Interviewer: The target is a DUF721 domain-containing protein from an unclassified candidate division Zixibacteria bacterium.
Target sequence: MPILSYYICIMAAKNLILKQRQTATPLGSLLDRILAGMGLSHNLGGWRAVVQWPDIVGERLAKISRAIRFADDTLLVSVPDAVWRQQLAMEVDAILEKIHARPGGKAVRKIHFVS
Starting binder sequence: MSEEEKKKKLREEALEEMEKAVDSFEKLFEKRMELAKSIPDPDARREFQRILGDNAIIFLVAIEEELEKAQKKLQ

Predicted starting complex, target first:
Amino acid sequence: MPILSYYICIMAAKNLILKQRQTATPLGSLLDRILAGMGLSHNLGGWRAVVQWPDIVGERLAKISRAIRFADDTLLVSVPDAVWRQQLAMEVDAILEKIHARPGGKAVRKIHFVS
Amino acid sequence: MSEEEKKKKLREEALEEMEKAVDSFEKLFEKRMELAKSIPDPDARREFQRILGDNAIIFLVAIEEELEKAQKKLQ
Repeated sequence: MPILSYYICIMAAKNLILKQRQTATPLGSLLDRILAGMGLSHNLGGWRAVVQWPDIVGERLAKISRAIRFADDTLLVSVPDAVWRQQLAMEVDAILEKIHARPGGKAVRKIHFVS
Repeated sequence: MSEEEKKKKLREEALEEMEKAVDSFEKLFEKRMELAKSIPDPDARREFQRILGDNAIIFLVAIEEELEKAQKKLQ
């Protein structure tokens, strides 16, 4: 079951904006601390990889692929073209290196490429 | 008017727009969750609720990304 419910996500977004309004607190760990204060065990690094997929792989690869979701330790990426899917699978270690360089990115241990 | 005052005003306007976006998303999501609860097939209902949950997480991370971009541009 997902740890983050809709209600928690909305409350966290509201708290994030409120704290930014009150102070210019650096955003690095602020969202993680907000969620921890709510008593949640989580790792947003995988979901950040979903949102940041175009920045991670570049515009050309982002046109032929789309990160869909993060579950457990696996990033699910849609690549409709079979040739591109095989090509990206051969580059998975390089892609994971880029993800791991980002905050919380080590939560992504695998990438599953699907059609 | 000083550059510092202009930056503060732009920052406040960006934060206000993001608050409006969160409020709008909250209202839309609440309606979608109520609709999802009325889906009679249990497997279809659970899948739709999972998709809505994924969308909420993506929205939260997107808010974080937009705040980070705005903070970086105004410093």
Everything discussed here, structures and outcomes alike, is computed by a structure prediction model, and no experiment has checked it. The first trial makes two replacements in the binder, Leu15Ile on helix 1 and Leu60Ile on helix 2. Is this variant worse at binding than the starting design?

Designer: Yes, it is predicted to be far worse, so the starting design stays the best so far. Both isoleucines keep their leucines' contacts: residue 15 with the target's Gln20 and Arg21, residue 60 with its Cys9, Ala12, Ala13 and Leu31. What disappears is nearby, including the salt bridge from binder Glu12 to target Arg21. Perhaps isoleucine's different shape fits less well, but the two replacements can't be separated.

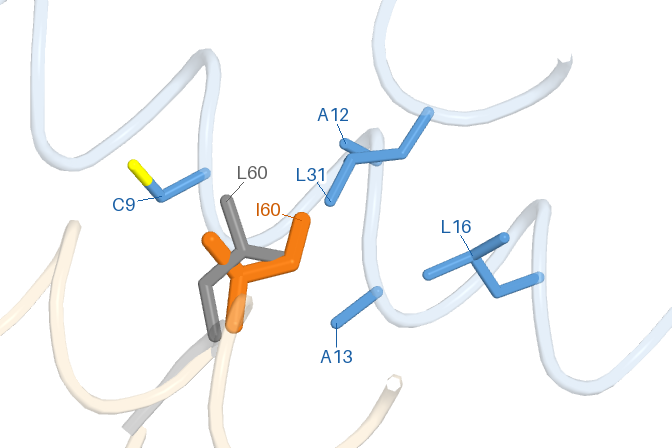
Leu60Ile beside target residues Cys9, Ala12, Ala13, Leu16 and Leu31, with the old side chain gray, the new one orange and the target blue. Only one of the repeated predictions is pictured each time, with dashes for its possible hydrogen bonds; some don't hold up in repeat predictions, and the text doesn't count them.

Interviewer: The next trial combines Glu26Met on helix 1 with Gln71Thr near the end of helix 2. Would you be able to tell me whether the pair damages the interface?

Designer: Yes, binding likely suffers, and the starting design remains the reference. Glu26 packs on the target's Ile10, forms a salt bridge with its Lys14 and hydrogen-bonds to Tyr6 through its own backbone. Met26 keeps only Ile10. Gln71's side chain hydrogen-bonds to the backbone of target Thr25, and Thr71 loses that. The likely cost is polar bonding that neither new side chain replaces.

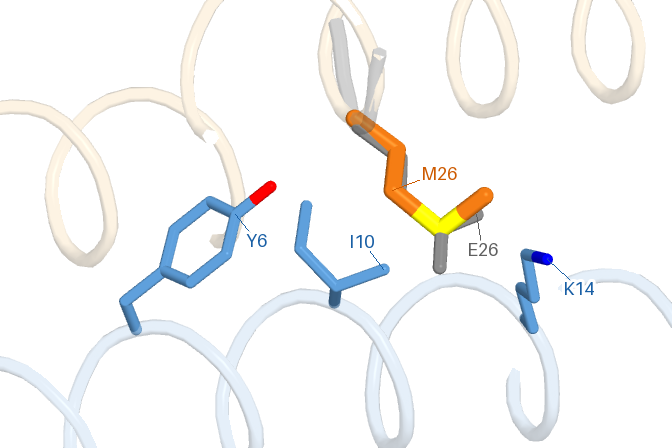
Glu26Met beside target residues Tyr6, Ile10 and Lys14.

Interviewer: Now three replacements together: Glu4Arg on helix 1, with Gly53Lys and Ile57Met on helix 2. How should this variant be ranked against the best design so far?

Designer: Far below it, by prediction, so nothing is carried forward. Ile57 starts out against the target's Leu4, Cys9 and Trp47, while Glu4 and Gly53 have no steady target contact. In the variant, none of the three new side chains is placed reliably. The contacts therefore don't explain the drop, or say which replacement matters.

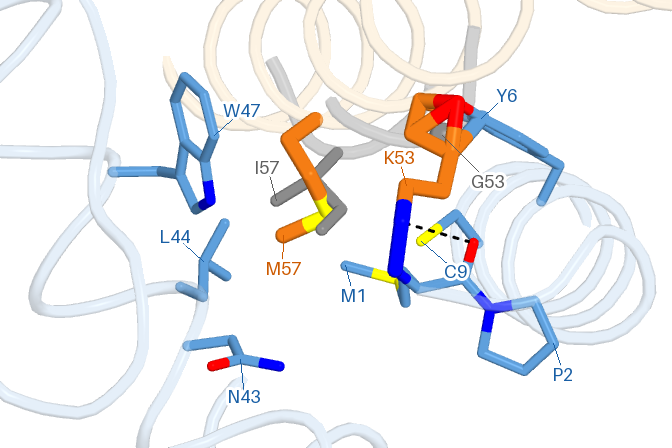
Ile57Met and Gly53Lys near target residues Met1, Pro2, Tyr6, Cys9, Asn43, Leu44 and Trp47.

Interviewer: The following trial has Val22Thr on helix 1, plus Glu64Ile and Glu65Leu on helix 2. Will it let the binder engage the target more strongly?

Designer: Yes, more strongly, according to the prediction, and it becomes the best design so far. Ile64 gives up Glu64's salt bridge with target Arg48 but packs on Leu16 and Leu31. Leu65 swaps a hydrogen bond to Gln52 for packing on Val51 and Gln52. Thr22 still touches Lys14 but leaves Ala13. Greasy side chains probably suit this stretch of the target, though the three replacements aren't tested apart.

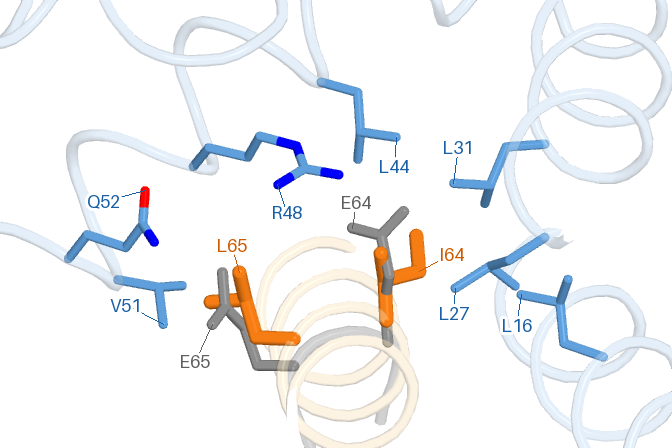
Glu64Ile and Glu65Leu beside target residues Leu16, Leu27, Leu31, Leu44, Arg48, Val51 and Gln52.

Interviewer: Building on that, the next trial makes Glu26Asp on helix 1, and Asp54Ser and Ile57Phe on helix 2. What is the expected affinity change?

Designer: A large decrease, so the best design so far is unchanged. Phe57 actually touches more of the target: Cys9, Asn43 and Leu44 as well as Trp47. Asp26 keeps the salt bridge with Lys14. Ser54, however, holds on to Trp47 but loses Asp54's salt bridge with target Arg69. That lost charge pair may contribute, though phenylalanine's bulk can't be ruled out.

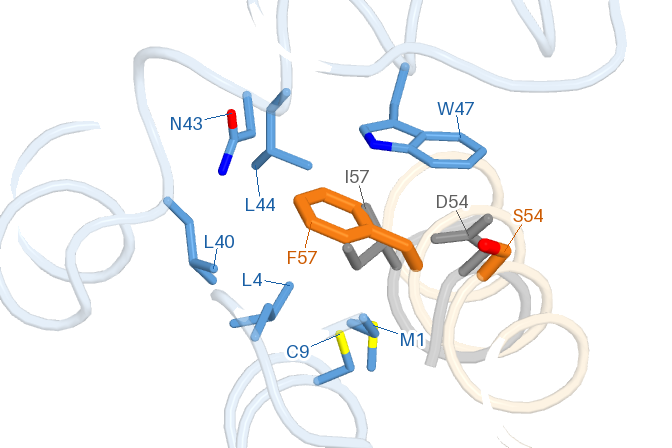
Ile57Phe and Asp54Ser near target residues Met1, Leu4, Cys9, Leu40, Asn43, Leu44 and Trp47.

Interviewer: Next come Glu12Leu on helix 1 and Leu67Arg on helix 2. Tell me if this compromises binding.

Designer: Yes, binding is predicted to be badly compromised, and the variant is dropped. Glu12 forms a salt bridge with target Arg21, whereas Leu12 rests on Lys19. Leu67 packs on Leu16, Gln20 and Leu27, and Arg67 keeps only Leu27. The whole binding pose also changes. One plausible reason is that the trial removes a charge pair and puts a charge where a greasy side chain sat.

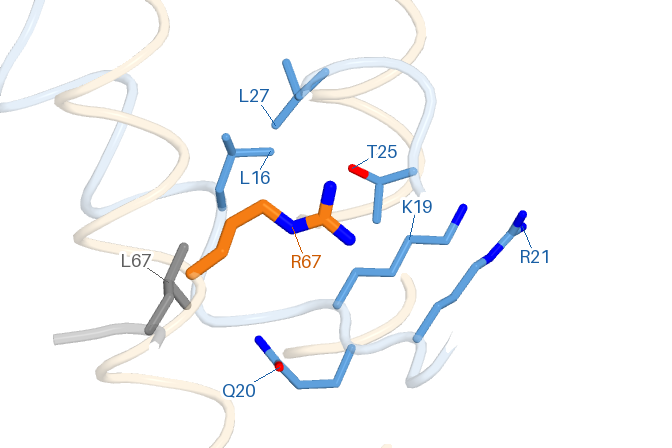
Leu67Arg beside target residues Leu16, Lys19, Gln20, Arg21, Thr25 and Leu27.

Interviewer: The next trial looks milder: Met18Val on helix 1 and Ile57Leu on helix 2. Is it worse at binding than the best design so far?

Designer: Yes, far worse in the predictions, so it isn't kept. Val18 still packs on the target's Ile17, and Leu57 adds Cys9 to Trp47. Elsewhere, binder Ile63 loses Ala13 and Ile17, and Leu67 loses Gln20. Those losses point to poorer packing along helix 2, but they hardly account for so large a drop.

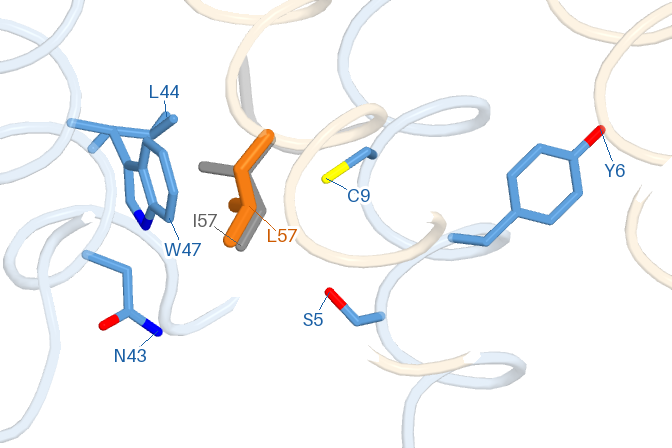
Ile57Leu near target residues Ser5, Tyr6, Cys9, Asn43, Leu44 and Trp47.

Interviewer: Then Glu12Gln and Leu15Lys, both on helix 1. Would you be able to tell me whether they damage the interface?

Designer: Yes, binding likely suffers greatly, and the best design so far stands. Gln12 loses the salt bridge with target Arg21, and Lys15 loses Leu15's packing on Gln20 and Arg21. Neither has a steady target contact in the shifted pose. Adding a positive charge near Arg21 while removing a negative one is a likely reason.

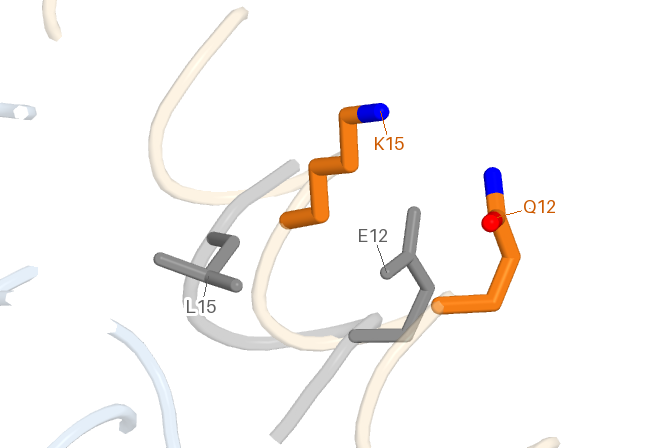
Leu15Lys and Glu12Gln, with the old binder laid onto the new pose and no target residue close enough to be drawn.

Interviewer: The next trial pairs Glu19Leu on helix 1 with Phe48Tyr on helix 2. How should it be ranked against the best design so far?

Designer: Above it, by prediction, so both replacements are carried forward. Glu19 has a salt bridge with target Arg21. Leu19 instead packs on Ile17 and Leu18, while the binder's Glu16 takes up the bond to Arg21. The gain may come from adding greasy contact without leaving Arg21 unpaired. Residue 48 has no steady target contact before or after, so its share is unclear.

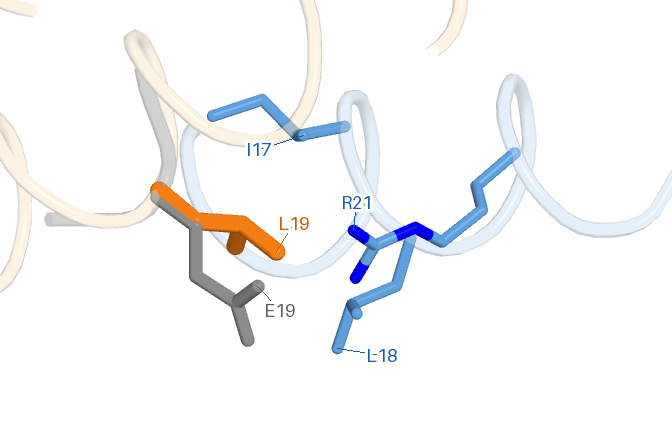
Glu19Leu beside target residues Ile17, Leu18 and Arg21.

Interviewer: Now Glu16Tyr on helix 1, with Arg50Trp and Glu68Val on helix 2. Will that let the binder engage the target more strongly?

Designer: No, far less strongly, the model predicts, and the variant is set aside. Glu16 and Glu68 hold salt bridges with target Arg21 and Arg48, and both are lost. The pose changes too: Tyr16 lands on Trp47, Val50 and Val51, Trp50 moves from Arg69 to Arg21, and Val68 makes almost no contact. Losing two charge pairs probably hurts, though three replacements are mixed here.

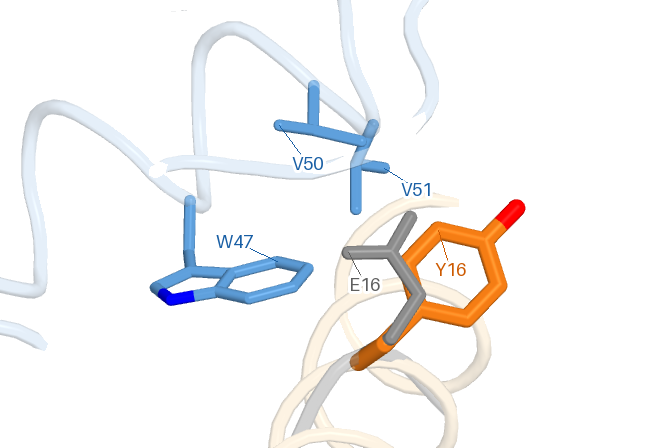
Glu16Tyr near target residues Trp47, Val50 and Val51, with the old binder laid onto the new pose.

Interviewer: Next are Gln49Leu and Leu60Val, both on helix 2. What is the expected affinity change?

Designer: A large decrease, so neither is kept. Leu60 packs on the target's Cys9, Ala12 and Ala13, while Val60 touches only Ile10. Residue 49 offers little contact either way. The shorter valine probably fills this spot less well, and Leu60Ile also ranked far lower, alongside a different partner.

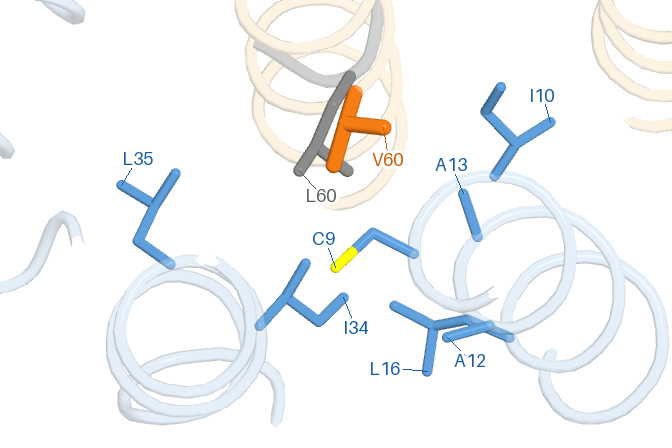
Leu60Val near target residues Cys9, Ile10, Ala12, Ala13, Leu16, Ile34 and Leu35.

Interviewer: Then Phe29Met on helix 1 and Ile57Met on helix 2. Tell me if this pair compromises binding.

Designer: It doesn't; it is predicted to strengthen it, giving a new best design so far. Met29 keeps Phe29's contacts with target Tyr6 and Ile10. Met57 leaves Tyr6, stays on Trp47 and adds Cys9, Asn43 and Leu44. Methionine's long, flexible side chain may suit this pocket. Ile57Met also appeared in a far weaker variant, so its companions evidently matter.

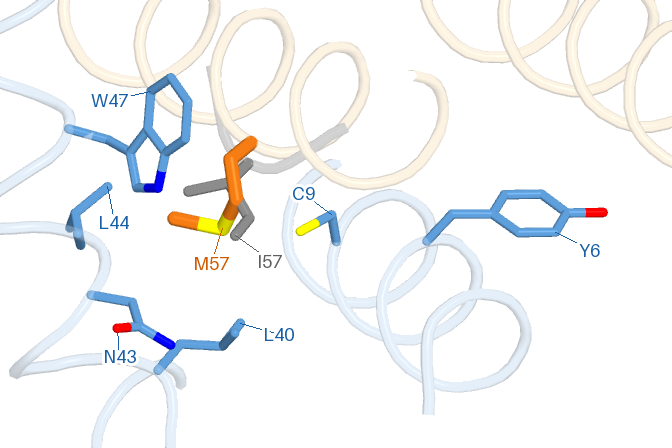
Ile57Met beside target residues Tyr6, Cys9, Leu40, Asn43, Leu44 and Trp47.

Interviewer: The next trial makes Asp23Tyr and Met33Ser, both on helix 1. Is it worse at binding than the best design so far?

Designer: No, the two are predicted to be comparable, and the best design so far is retained. Tyr23 loses Asp23's salt bridge with target Lys14 but still packs on it. Ser33 keeps Tyr6 and loses Ile3. These positions seem tolerant, although one change could be masking the other.

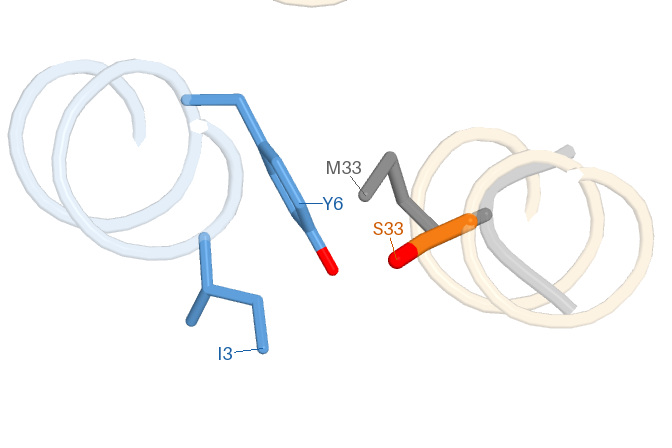
Met33Ser beside target residues Ile3 and Tyr6.

Interviewer: Now Arg50Trp and Ile58His on helix 2. Would you be able to tell me whether they damage the interface?

Designer: Yes, binding likely suffers, so the variant isn't kept. Arg50 packs on target Arg69 despite their like charges, and Trp50 moves to Met1 and Pro2. His58 stays on Trp47 and adds Val51. The contact count doesn't explain the loss; a more polar side chain against Trp47 might.

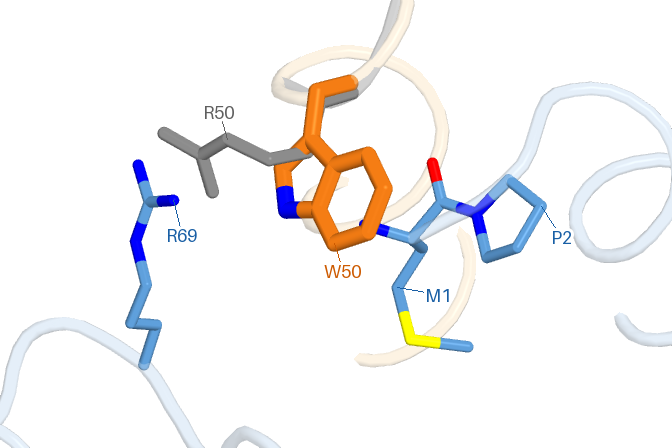
Arg50Trp near target residues Met1, Pro2 and Arg69.

Interviewer: Another trial has Arg11Lys on helix 1 and Phe59Gly on helix 2. How should it be ranked?

Designer: Far below the best design so far, by prediction, which therefore stays. Arg11's side chain hydrogen-bonds to the backbone of target Gln20, and Lys11 only grazes Gln20 and Thr23. Phe59 makes slight contact with Ala13, and Gly59 none. Glycine also tends to loosen helices, which may matter as much as the lost bond.

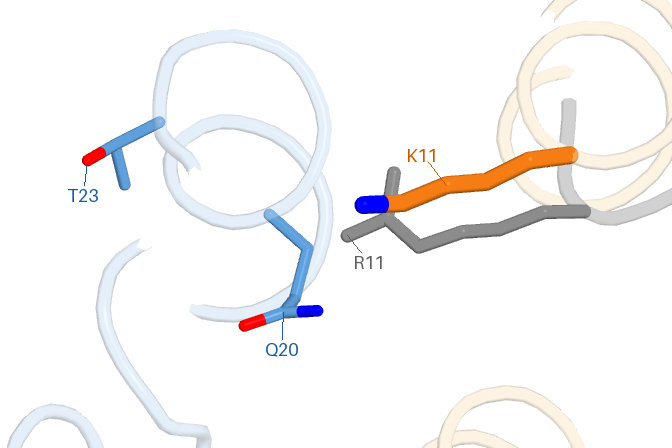
Arg11Lys beside target residues Gln20 and Thr23.

Interviewer: And Ser38Lys on helix 1 with Glu68Asn on helix 2: will the binder engage the target more strongly?

Designer: No, less strongly, the model predicts, and the best design so far is unchanged. Asn68 still packs on target Leu27 but loses Glu68's salt bridge with Arg48. Residue 38 has no steady target contact in either version. The missing charge pair is the likeliest reason.

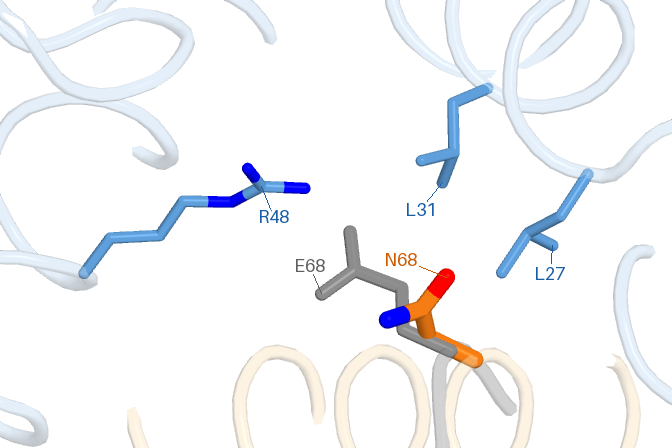
Glu68Asn beside target residues Leu27, Leu31 and Arg48.

Interviewer: Which design is the overall best?

Designer: The one from the Phe29Met and Ile57Met trial, which also carries Val22Thr, Glu64Ile, Glu65Leu, Glu19Leu and Phe48Tyr. It is predicted to bind far better than the starting design.
Final binder sequence: MSEEEKKKKLREEALEEMLKATDSFEKLMEKRMELAKSIPDPDARREYQRILGDNAMIFLVAIILELEKAQKKLQ

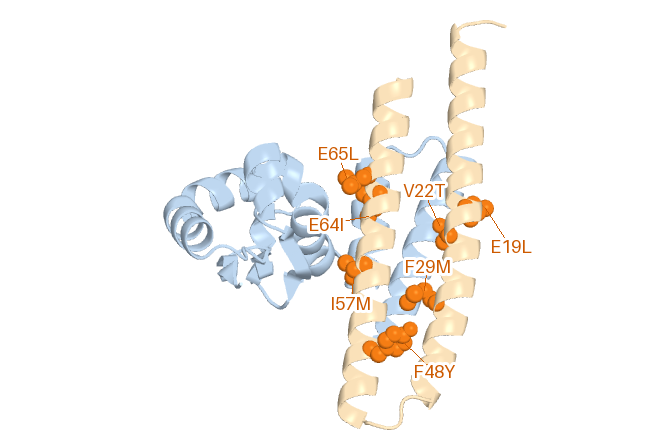
The whole final complex, with the target pale blue, the binder pale orange and the side chains that differ from the start as orange spheres.

Interviewer: So what does this target want from a binder?

Designer: The predictions favor a greasy core edged with well-placed charges. On helix 2, leucine at 60 faces Cys9, Ala12 and Ala13, and isoleucine and valine both fared far worse there, each with a partner. Greasy residues at 64, 65 and 67 suit the area around Leu16, Leu27, Leu31 and Val51. Methionine at 57 works in the final setting, beside Cys9, Leu44 and Trp47. On helix 1, leucines at 15 and 19 cover Ile17, Leu18 and Arg21.

Around that core, the target's positive residues want acidic partners: Glu12 and Glu16 for Arg21, Glu26 for Lys14, Asp54 for Arg69 and Glu68 for Arg48. Every variant that removed one of these without another residue taking over its bond ranked lower, though always with other replacements present. Asp23 looks more dispensable. Arg11 and Gln71 are worth keeping for their hydrogen bonds to the target's backbone.

What to avoid is positive charge at 15 or 67, tryptophan at 50, and glycine at 59. Most of these replacements were tested in company, so each is a strong suspicion rather than a settled rule.